Binder design against a carboxypeptidase regulatory-like domain-containing protein

The target is a carboxypeptidase regulatory-like domain-containing protein from a Gemmatimonadota bacterium.

Target sequence: MIRVRFLLGIQLALSLPSVLACDDFFTEDLATGPVMCTKDMRAGIVLTVVDEVTGNPALSGSTITLQDQSYVETLPQGSSAGAWERKGNYDIIISHPDYLTWLRQNVLVTADECHVHTVEIEAKLKKRT

Starting minibinder sequence: DIILRFLKQNQRIHKLLEKRGLGKEFYKIQKIIYRIVIDDEELMELTMKVFNIFYEELKRAAA

Backbone model:
Amino acid sequence: MIRVRFLLGIQLALSLPSVLACDDFFTEDLATGPVMCTKDMRAGIVLTVVDEVTGNPALSGSTITLQDQSYVETLPQGSSAGAWERKGNYDIIISHPDYLTWLRQNVLVTADECHVHTVEIEAKLKKRT
Amino acid sequence: DIILRFLKQNQRIHKLLEKRGLGKEFYKIQKIIYRIVIDDEELMELTMKVFNIFYEELKRAAA
Repeated sequence: MIRVRFLLGIQLALSLPSVLACDDFFTEDLATGPVMCTKDMRAGIVLTVVDEVTGNPALSGSTITLQDQSYVETLPQGSSAGAWERKGNYDIIISHPDYLTWLRQNVLVTADECHVHTVEIEAKLKKRT
Repeated sequence: DIILRFLKQNQRIHKLLEKRGLGKEFYKIQKIIYRIVIDDEELMELTMKVFNIFYEELKRAAA
């Protein structure tokens, strides 16, 4: 009679149900901060482009380039806002066929945990003659 | 247009120099060069010709 043998058959197949079946455990609200970020995008740099002498708008026909080290951003035609949600130390270059090229260096864009702080700059362009 | 060409060329050189740990040094030089050439299209074109030779040598050395 071979009955003793099946008493050893009670091996737990190591059903490792994969305690890793929890694929997402991010239930923790960020309990440290009352800060709620708005979802809007904010420009790091906003420019007002004018004729130095007349004060008239001079954005039309201007090409605006922002540079932070190897990062180069050319603004869309007609736009005067850039560096959207990007910190950095920017050089700003404005070219226009009717004006001398305008350069501003070391424009620092900072941010808090939510958004950049917009830097507003007036660019007074000097006419070519 | 010439400004954009100049910036793109500088960016290419900068990226190669970053791989050698010289990105910040190049950027300091570039800031100085901007103040010198930004108002002089002939000097900017000449500078671009020199930088193109430098860029091609950097590429060859990196290969």

Every structure and outcome here is a computed prediction, unconfirmed by experiment.

Would you estimate that changing the binder's I to D at position 3 and Q to Y at position 11 improves, impairs or maintains binding? It likely impairs it. In the starting design's first helix, I3 grazes target I93, S95 and T101, while Q11 hydrogen-bonds to the backbone of target S70 and rests against V72. The new design cannot be placed reliably on the target, so its contacts cannot show which change is responsible. The starting design remains the parent, the best so far and the basis for further changes.

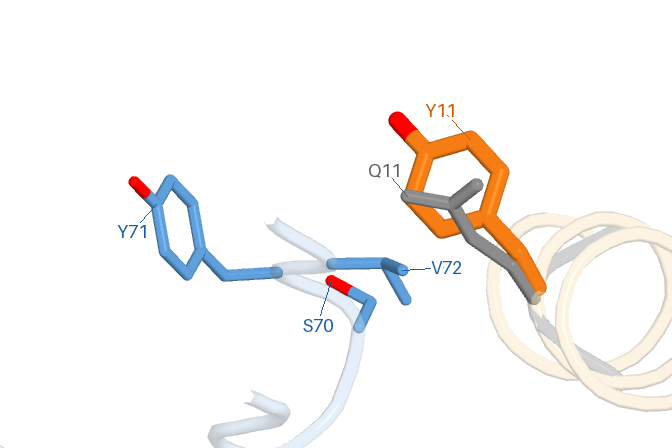
Q to Y at position 11, laid onto the parent's pose, with the old side chain gray, the new one orange, and target S70, Y71 and V72 blue. Here and below, any dashes link polar atoms that lie close in one sampled model; some don't hold up in repeat predictions, and the text doesn't count them.

Does L to Q at position 4 reduce the binder's hold on the target? No, the predicted hold becomes firmer. Leucine lies against target T63. Glutamine keeps that contact and adds hydrogen bonds to target T65 and T74, while binder I3 settles against target S95. A polar amide probably suits this threonine-rich strand surface better than a hydrocarbon does. This design becomes the parent.

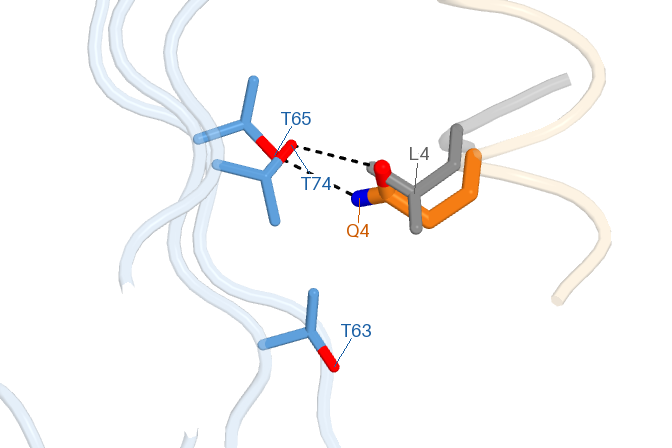
L to Q at position 4, with target T63, T65 and T74.

Does the design with Y to F at position 34 gain or lose affinity? It gains a great deal of predicted affinity. From the second helix, tyrosine hydrogen-bonds to target Q67 and touches both Q67 and I93. Phenylalanine, lacking the hydroxyl, sits against target I93 and L103. These two nonpolar residues seem to favor a plain ring, even at the price of a hydrogen bond. The change is carried forward.

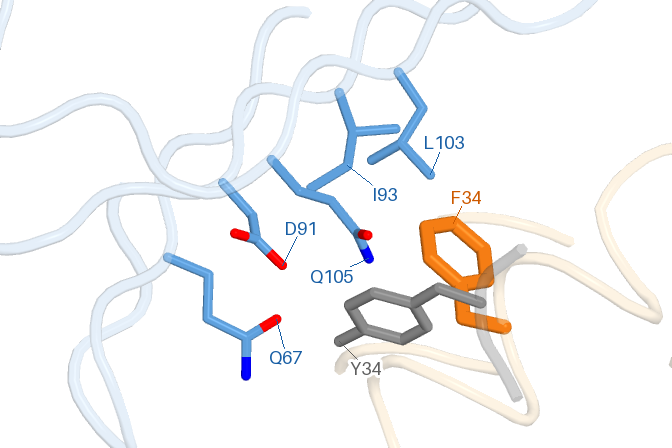
Y to F at position 34, with target Q67, I93 and L103.

Is binding improved, impaired or maintained by Q to N at position 9 together with I to M at position 38? It is likely improved. Position 9 makes no lasting target contact in either form. Methionine meets target T101 and L103, as isoleucine does. Nearby, binder K31 and R35 gain packing against target D91 and L103 respectively, while binder Q30 loses its hydrogen bond to target Q67. Flexible methionine may let the helix settle better, though neither change is tested alone. Both enter the parent.

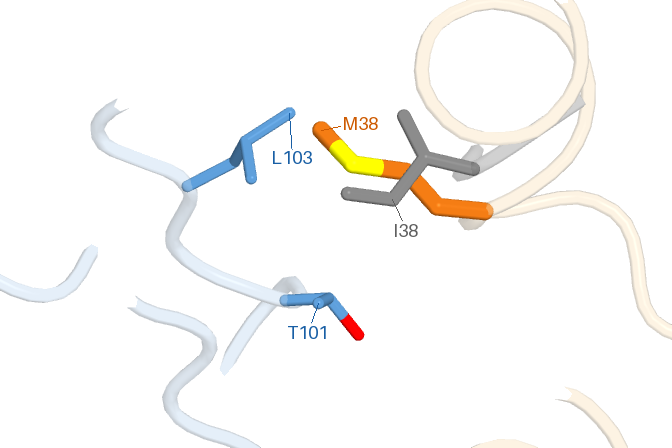
I to M at position 38, with target T101 and L103.

May I ask whether I to V at position 3, with K to R at position 31, loosens the binder's hold? No, the hold is predicted to tighten. Valine keeps isoleucine's contact with target S95 but gives up T101. Arginine repeats lysine's interactions: packing and a salt bridge with target D91, a hydrogen bond to N106, and another from its own backbone to Q105. Binder D39 also gains contact with target L100. Such similar contacts do not reveal which change helps, and both are kept.

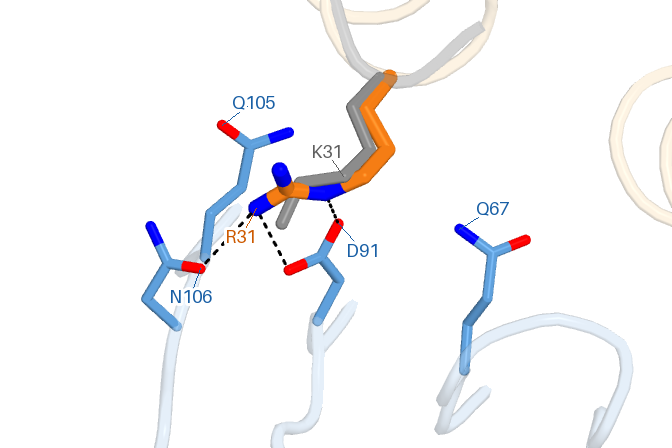
K to R at position 31, with target D91, Q105 and N106.

Can you tell whether V to A at position 3 raises or lowers affinity? It lowers the predicted affinity. Valine rests on target S95, which alanine scarcely reaches, and binder D39 loses its packing against target L100. Hydrogen bonds gained elsewhere do not compensate. A lone methyl group is probably too small here, and the parent keeps valine.

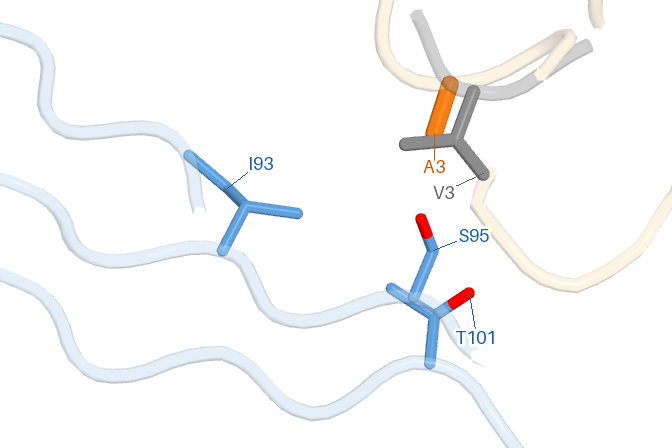
V to A at position 3, with target I93, S95 and T101.

What would you estimate for E to A at position 18 with Y to W at position 27: better, worse or similar binding? Likely worse. Alanine loses glutamate's hydrogen bond to target S70. Tryptophan still covers target Q67, D68 and Q69 and also reaches D91, but lacks tyrosine's hydrogen bonds to the backbone of Q67 and Q69. Broader packing apparently cannot replace the polar contacts, although the two changes cannot be judged separately. Neither is kept.

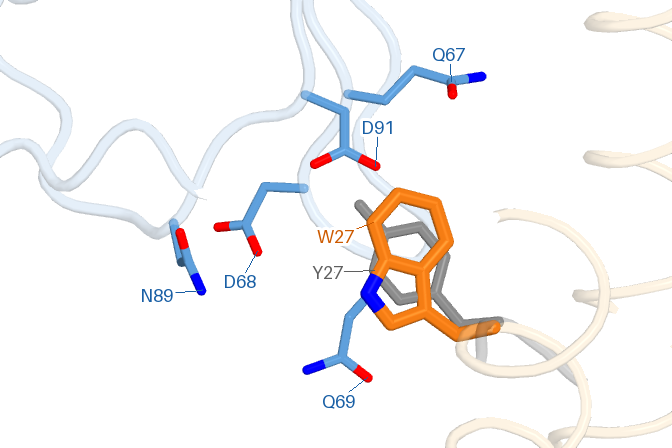
Y to W at position 27, with target Q67, D68, Q69 and D91.

Do K to M at position 24 and R to L at position 31 weaken the hold on the target? Yes, the modelled hold is reduced. Position 24 only brushes target Q69 either way. Leucine still touches target D91, but loses the salt bridge and the hydrogen bonds to Q105 and N106. Losing that polar network is the more plausible cause, though the pairing leaves it unproven. The parent stands.

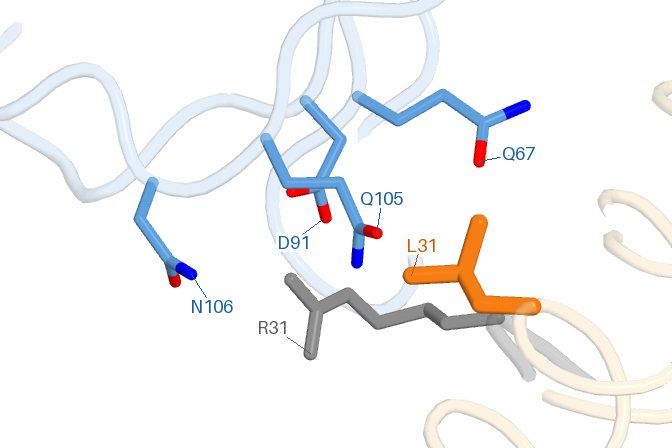
R to L at position 31, with target D91, Q105 and N106.

Is affinity gained or lost with E to Y at position 18 and R to F at position 35? It is predicted to be lost. Tyrosine finds no steady partner in place of glutamate's bond to target S70. Phenylalanine keeps arginine's contact with target L103 but cannot hydrogen-bond to Q105. Binder Q11 and D39 also lose their bonds to the target backbone. Either change could account for the decline, and both are dropped.

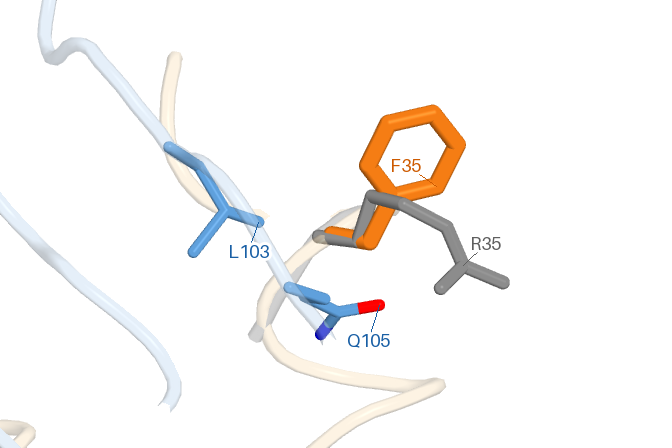
R to F at position 35, with target L103 and Q105.

Should G to D at position 23, with M to Y at position 38, improve, impair or maintain binding? The pair likely impairs it. Glycine lies just within reach of target Q69, whereas aspartate has no stable contact. Tyrosine meets target T101 and L103 as methionine does, but binder E18 and R35 lose their hydrogen bonds to the target. The rigid ring may disturb the fit, or replacing glycine may strain the binder's backbone. The parent is retained.

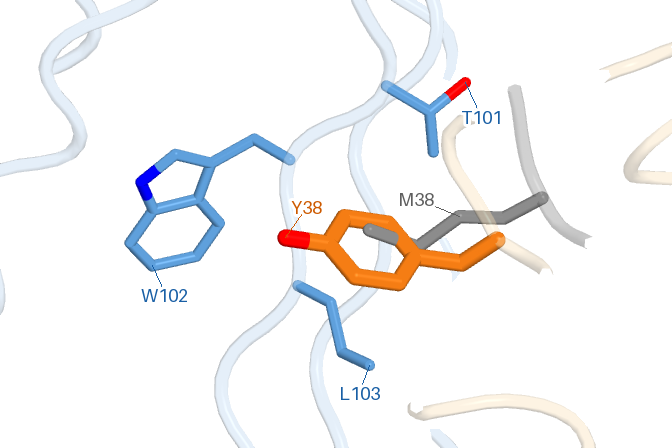
M to Y at position 38, with target T101, W102 and L103.

If you don't mind my asking, does R to F at position 31 reduce the binder's hold? Yes, the predicted hold is greatly reduced. Arginine's links to target D91, Q105 and N106 all disappear, phenylalanine finds no lasting contact, and the binder shifts on the target. This single change suggests that the acidic, polar patch needs a positively charged partner. Arginine stays.

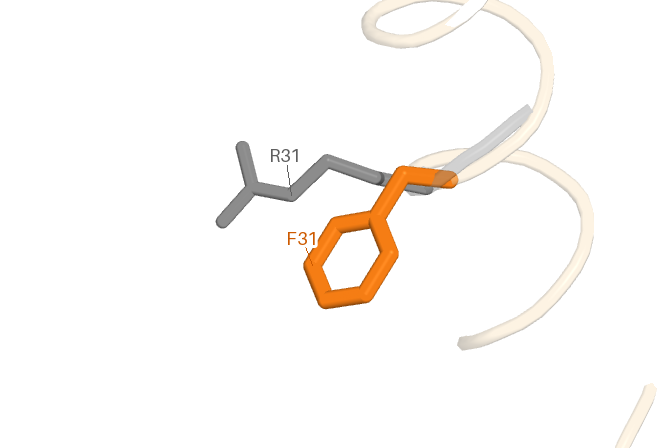
R to F at position 31, with the old binder laid onto the new pose.

Does the design with M to E at position 38 gain or lose affinity? Its computed affinity falls sharply. Methionine lies across target T101 and L103, while glutamate engages neither. The binder moves, and its V3 and Q4 lose contacts with target S95, T63 and T65. Burying a charge beside the target's leucine is probably too costly. The parent keeps methionine.

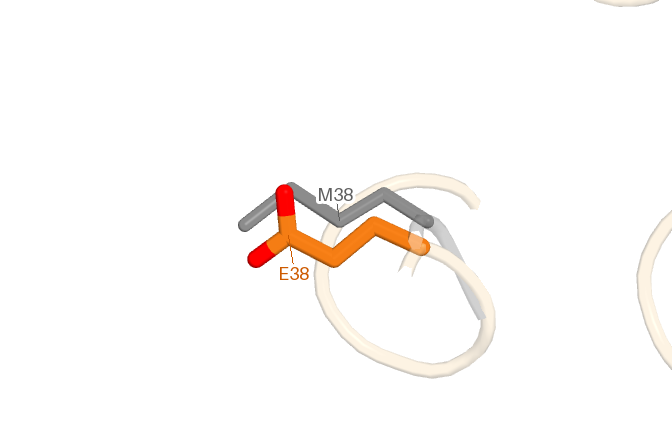
M to E at position 38, with the old binder laid onto the new pose.

Would you expect I to L at position 36 to improve, impair or maintain binding? It likely maintains it. Neither side chain has a steady contact with the target, and their similar size and nonpolar character probably leave the second helix undisturbed. With no clear gain, the parent is unchanged.

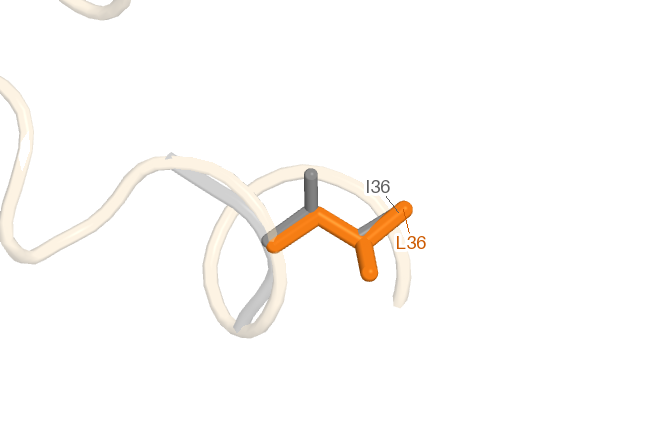
I to L at position 36 of the binder.

Does F to Y at position 34 loosen the hold on the target? Yes, the modelled hold is far weaker. The restored hydroxyl bonds to target Q67, and the ring keeps L103 but leaves I93. Binder Q11 and Y27 also lose hydrogen bonds to the backbone of target S70 and Q67 respectively. The exchange favors phenylalanine in both directions, suggesting that accommodating the hydroxyl compromises the surrounding fit. Phenylalanine stays.

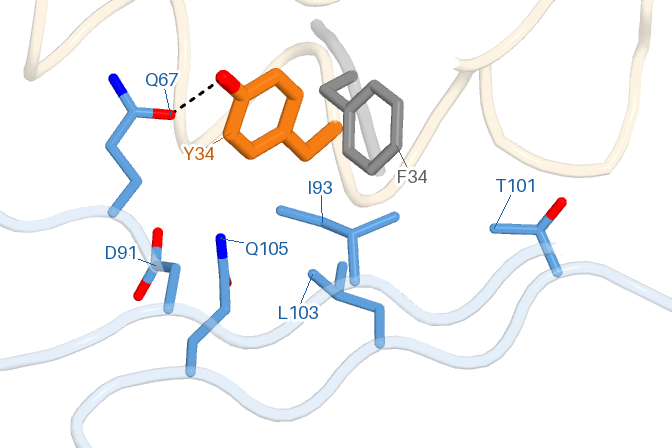
F to Y at position 34, with target Q67, I93 and L103.

Can you tell whether E to I at position 18, with K to E at position 24, adds or costs affinity? Neither; predicted affinity is about the same. Isoleucine only skims target S70, giving up glutamate's hydrogen bond, while the new E24 bonds to target Q69, which lysine hardly reaches. The effects may cancel, or both positions may matter little. Neither change is adopted.

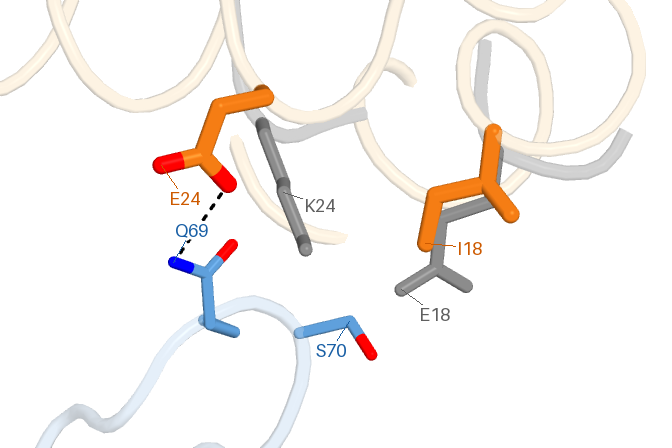
E to I at position 18 and K to E at position 24, with target Q69 and S70.

Is binding improved, impaired or maintained by Q to T at position 30 and M to T at position 38? It is likely impaired. Position 30 loses only a glancing contact with target Q67. At position 38, threonine just grazes target T101 and no longer reaches L103. The shorter reach there is a plausible cause, though it is not isolated. The parent stands.

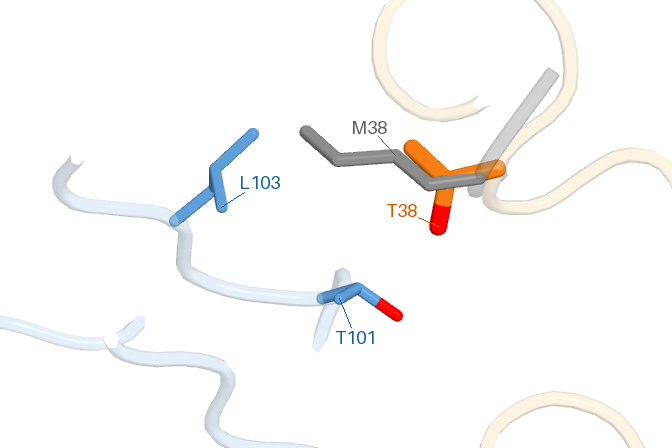
M to T at position 38, with target T101 and L103.

Might I ask whether V to T at position 3 reduces the hold? No, the predicted hold is essentially unaffected. Threonine has nearly valine's branched shape and rests against target S95 in the same way. Together with the alanine result, this suggests that size matters more here than a purely nonpolar surface. Valine remains in the parent.

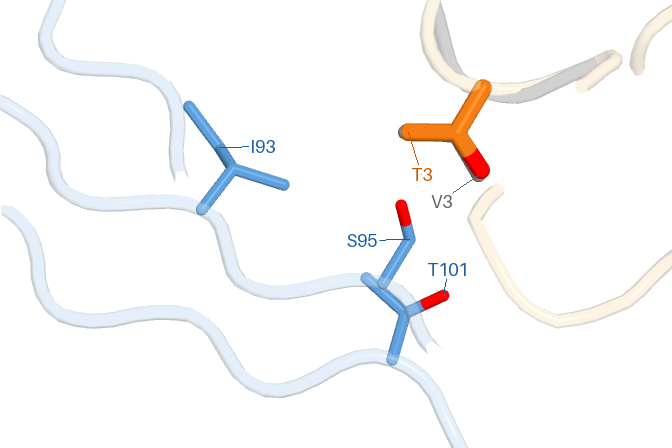
V to T at position 3, with target I93, S95 and T101.

Is affinity gained or lost with Q to N at position 4? Neither; computed affinity stays about level. Glutamine touches target T63 and hydrogen-bonds to T65, while the shorter asparagine scarcely meets either, and binder D1 gains a bond to target S95. The T65 bond thus seems dispensable, and glutamine's advantage over leucine may partly reflect polarity itself. The parent keeps glutamine.

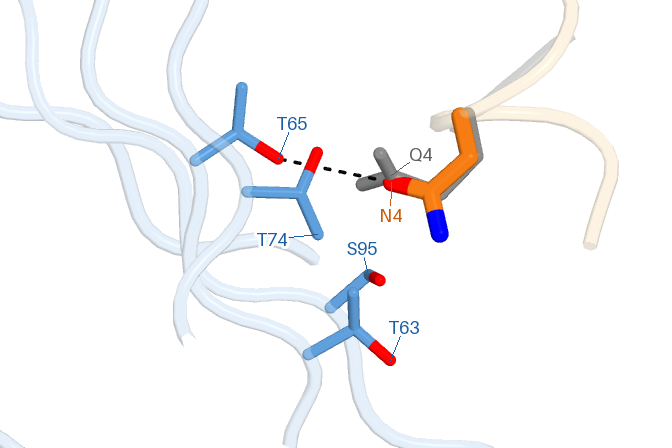
Q to N at position 4, with target T63, T65, T74 and S95.

The best design overall carries I to V at position 3, L to Q at position 4, Q to N at position 9, K to R at position 31, Y to F at position 34 and I to M at position 38. It is predicted to bind far better than the starting design, with a confidently modelled interface.

Final sequence: DIVQRFLKNNQRIHKLLEKRGLGKEFYKIQRIIFRIVMDDEELMELTMKVFNIFYEELKRAAA

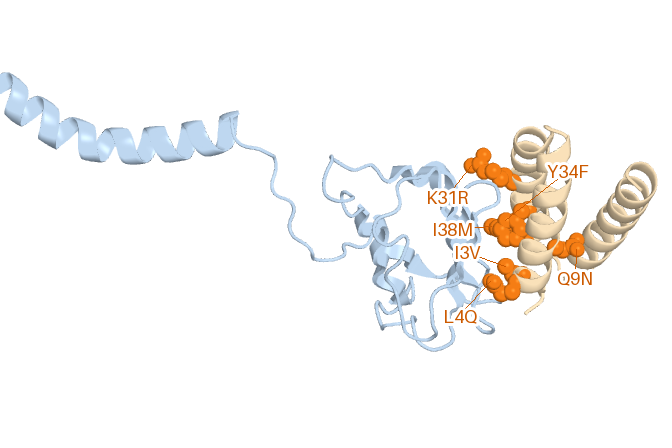
The final complex, with the target pale blue, the binder pale orange and the side chains that differ from the start as orange spheres.

The predictions favor a binder whose second helix lays nonpolar side chains over target I93, T101 and L103, with phenylalanine at position 34 and methionine at 38. Beside them, they favor a long, positive residue at 31, arginine in the best design, facing target D91 and N106. Binder Y27, R35 and Q11 supply surrounding hydrogen bonds and seem worth preserving, although each is changed only as part of a pair. On the first helix, a branched residue suits position 3 and a polar amide suits position 4, while L7, never varied, rests on target T65 and I93. Binder positions 18, 24 and 36 appear to allow some variation.

The predictions most strongly disfavor tyrosine at binder position 34, phenylalanine at 31 and glutamate at 38. They also count against alanine at 3 and, from paired changes only, against leucine at 31 and tyrosine or threonine at 38.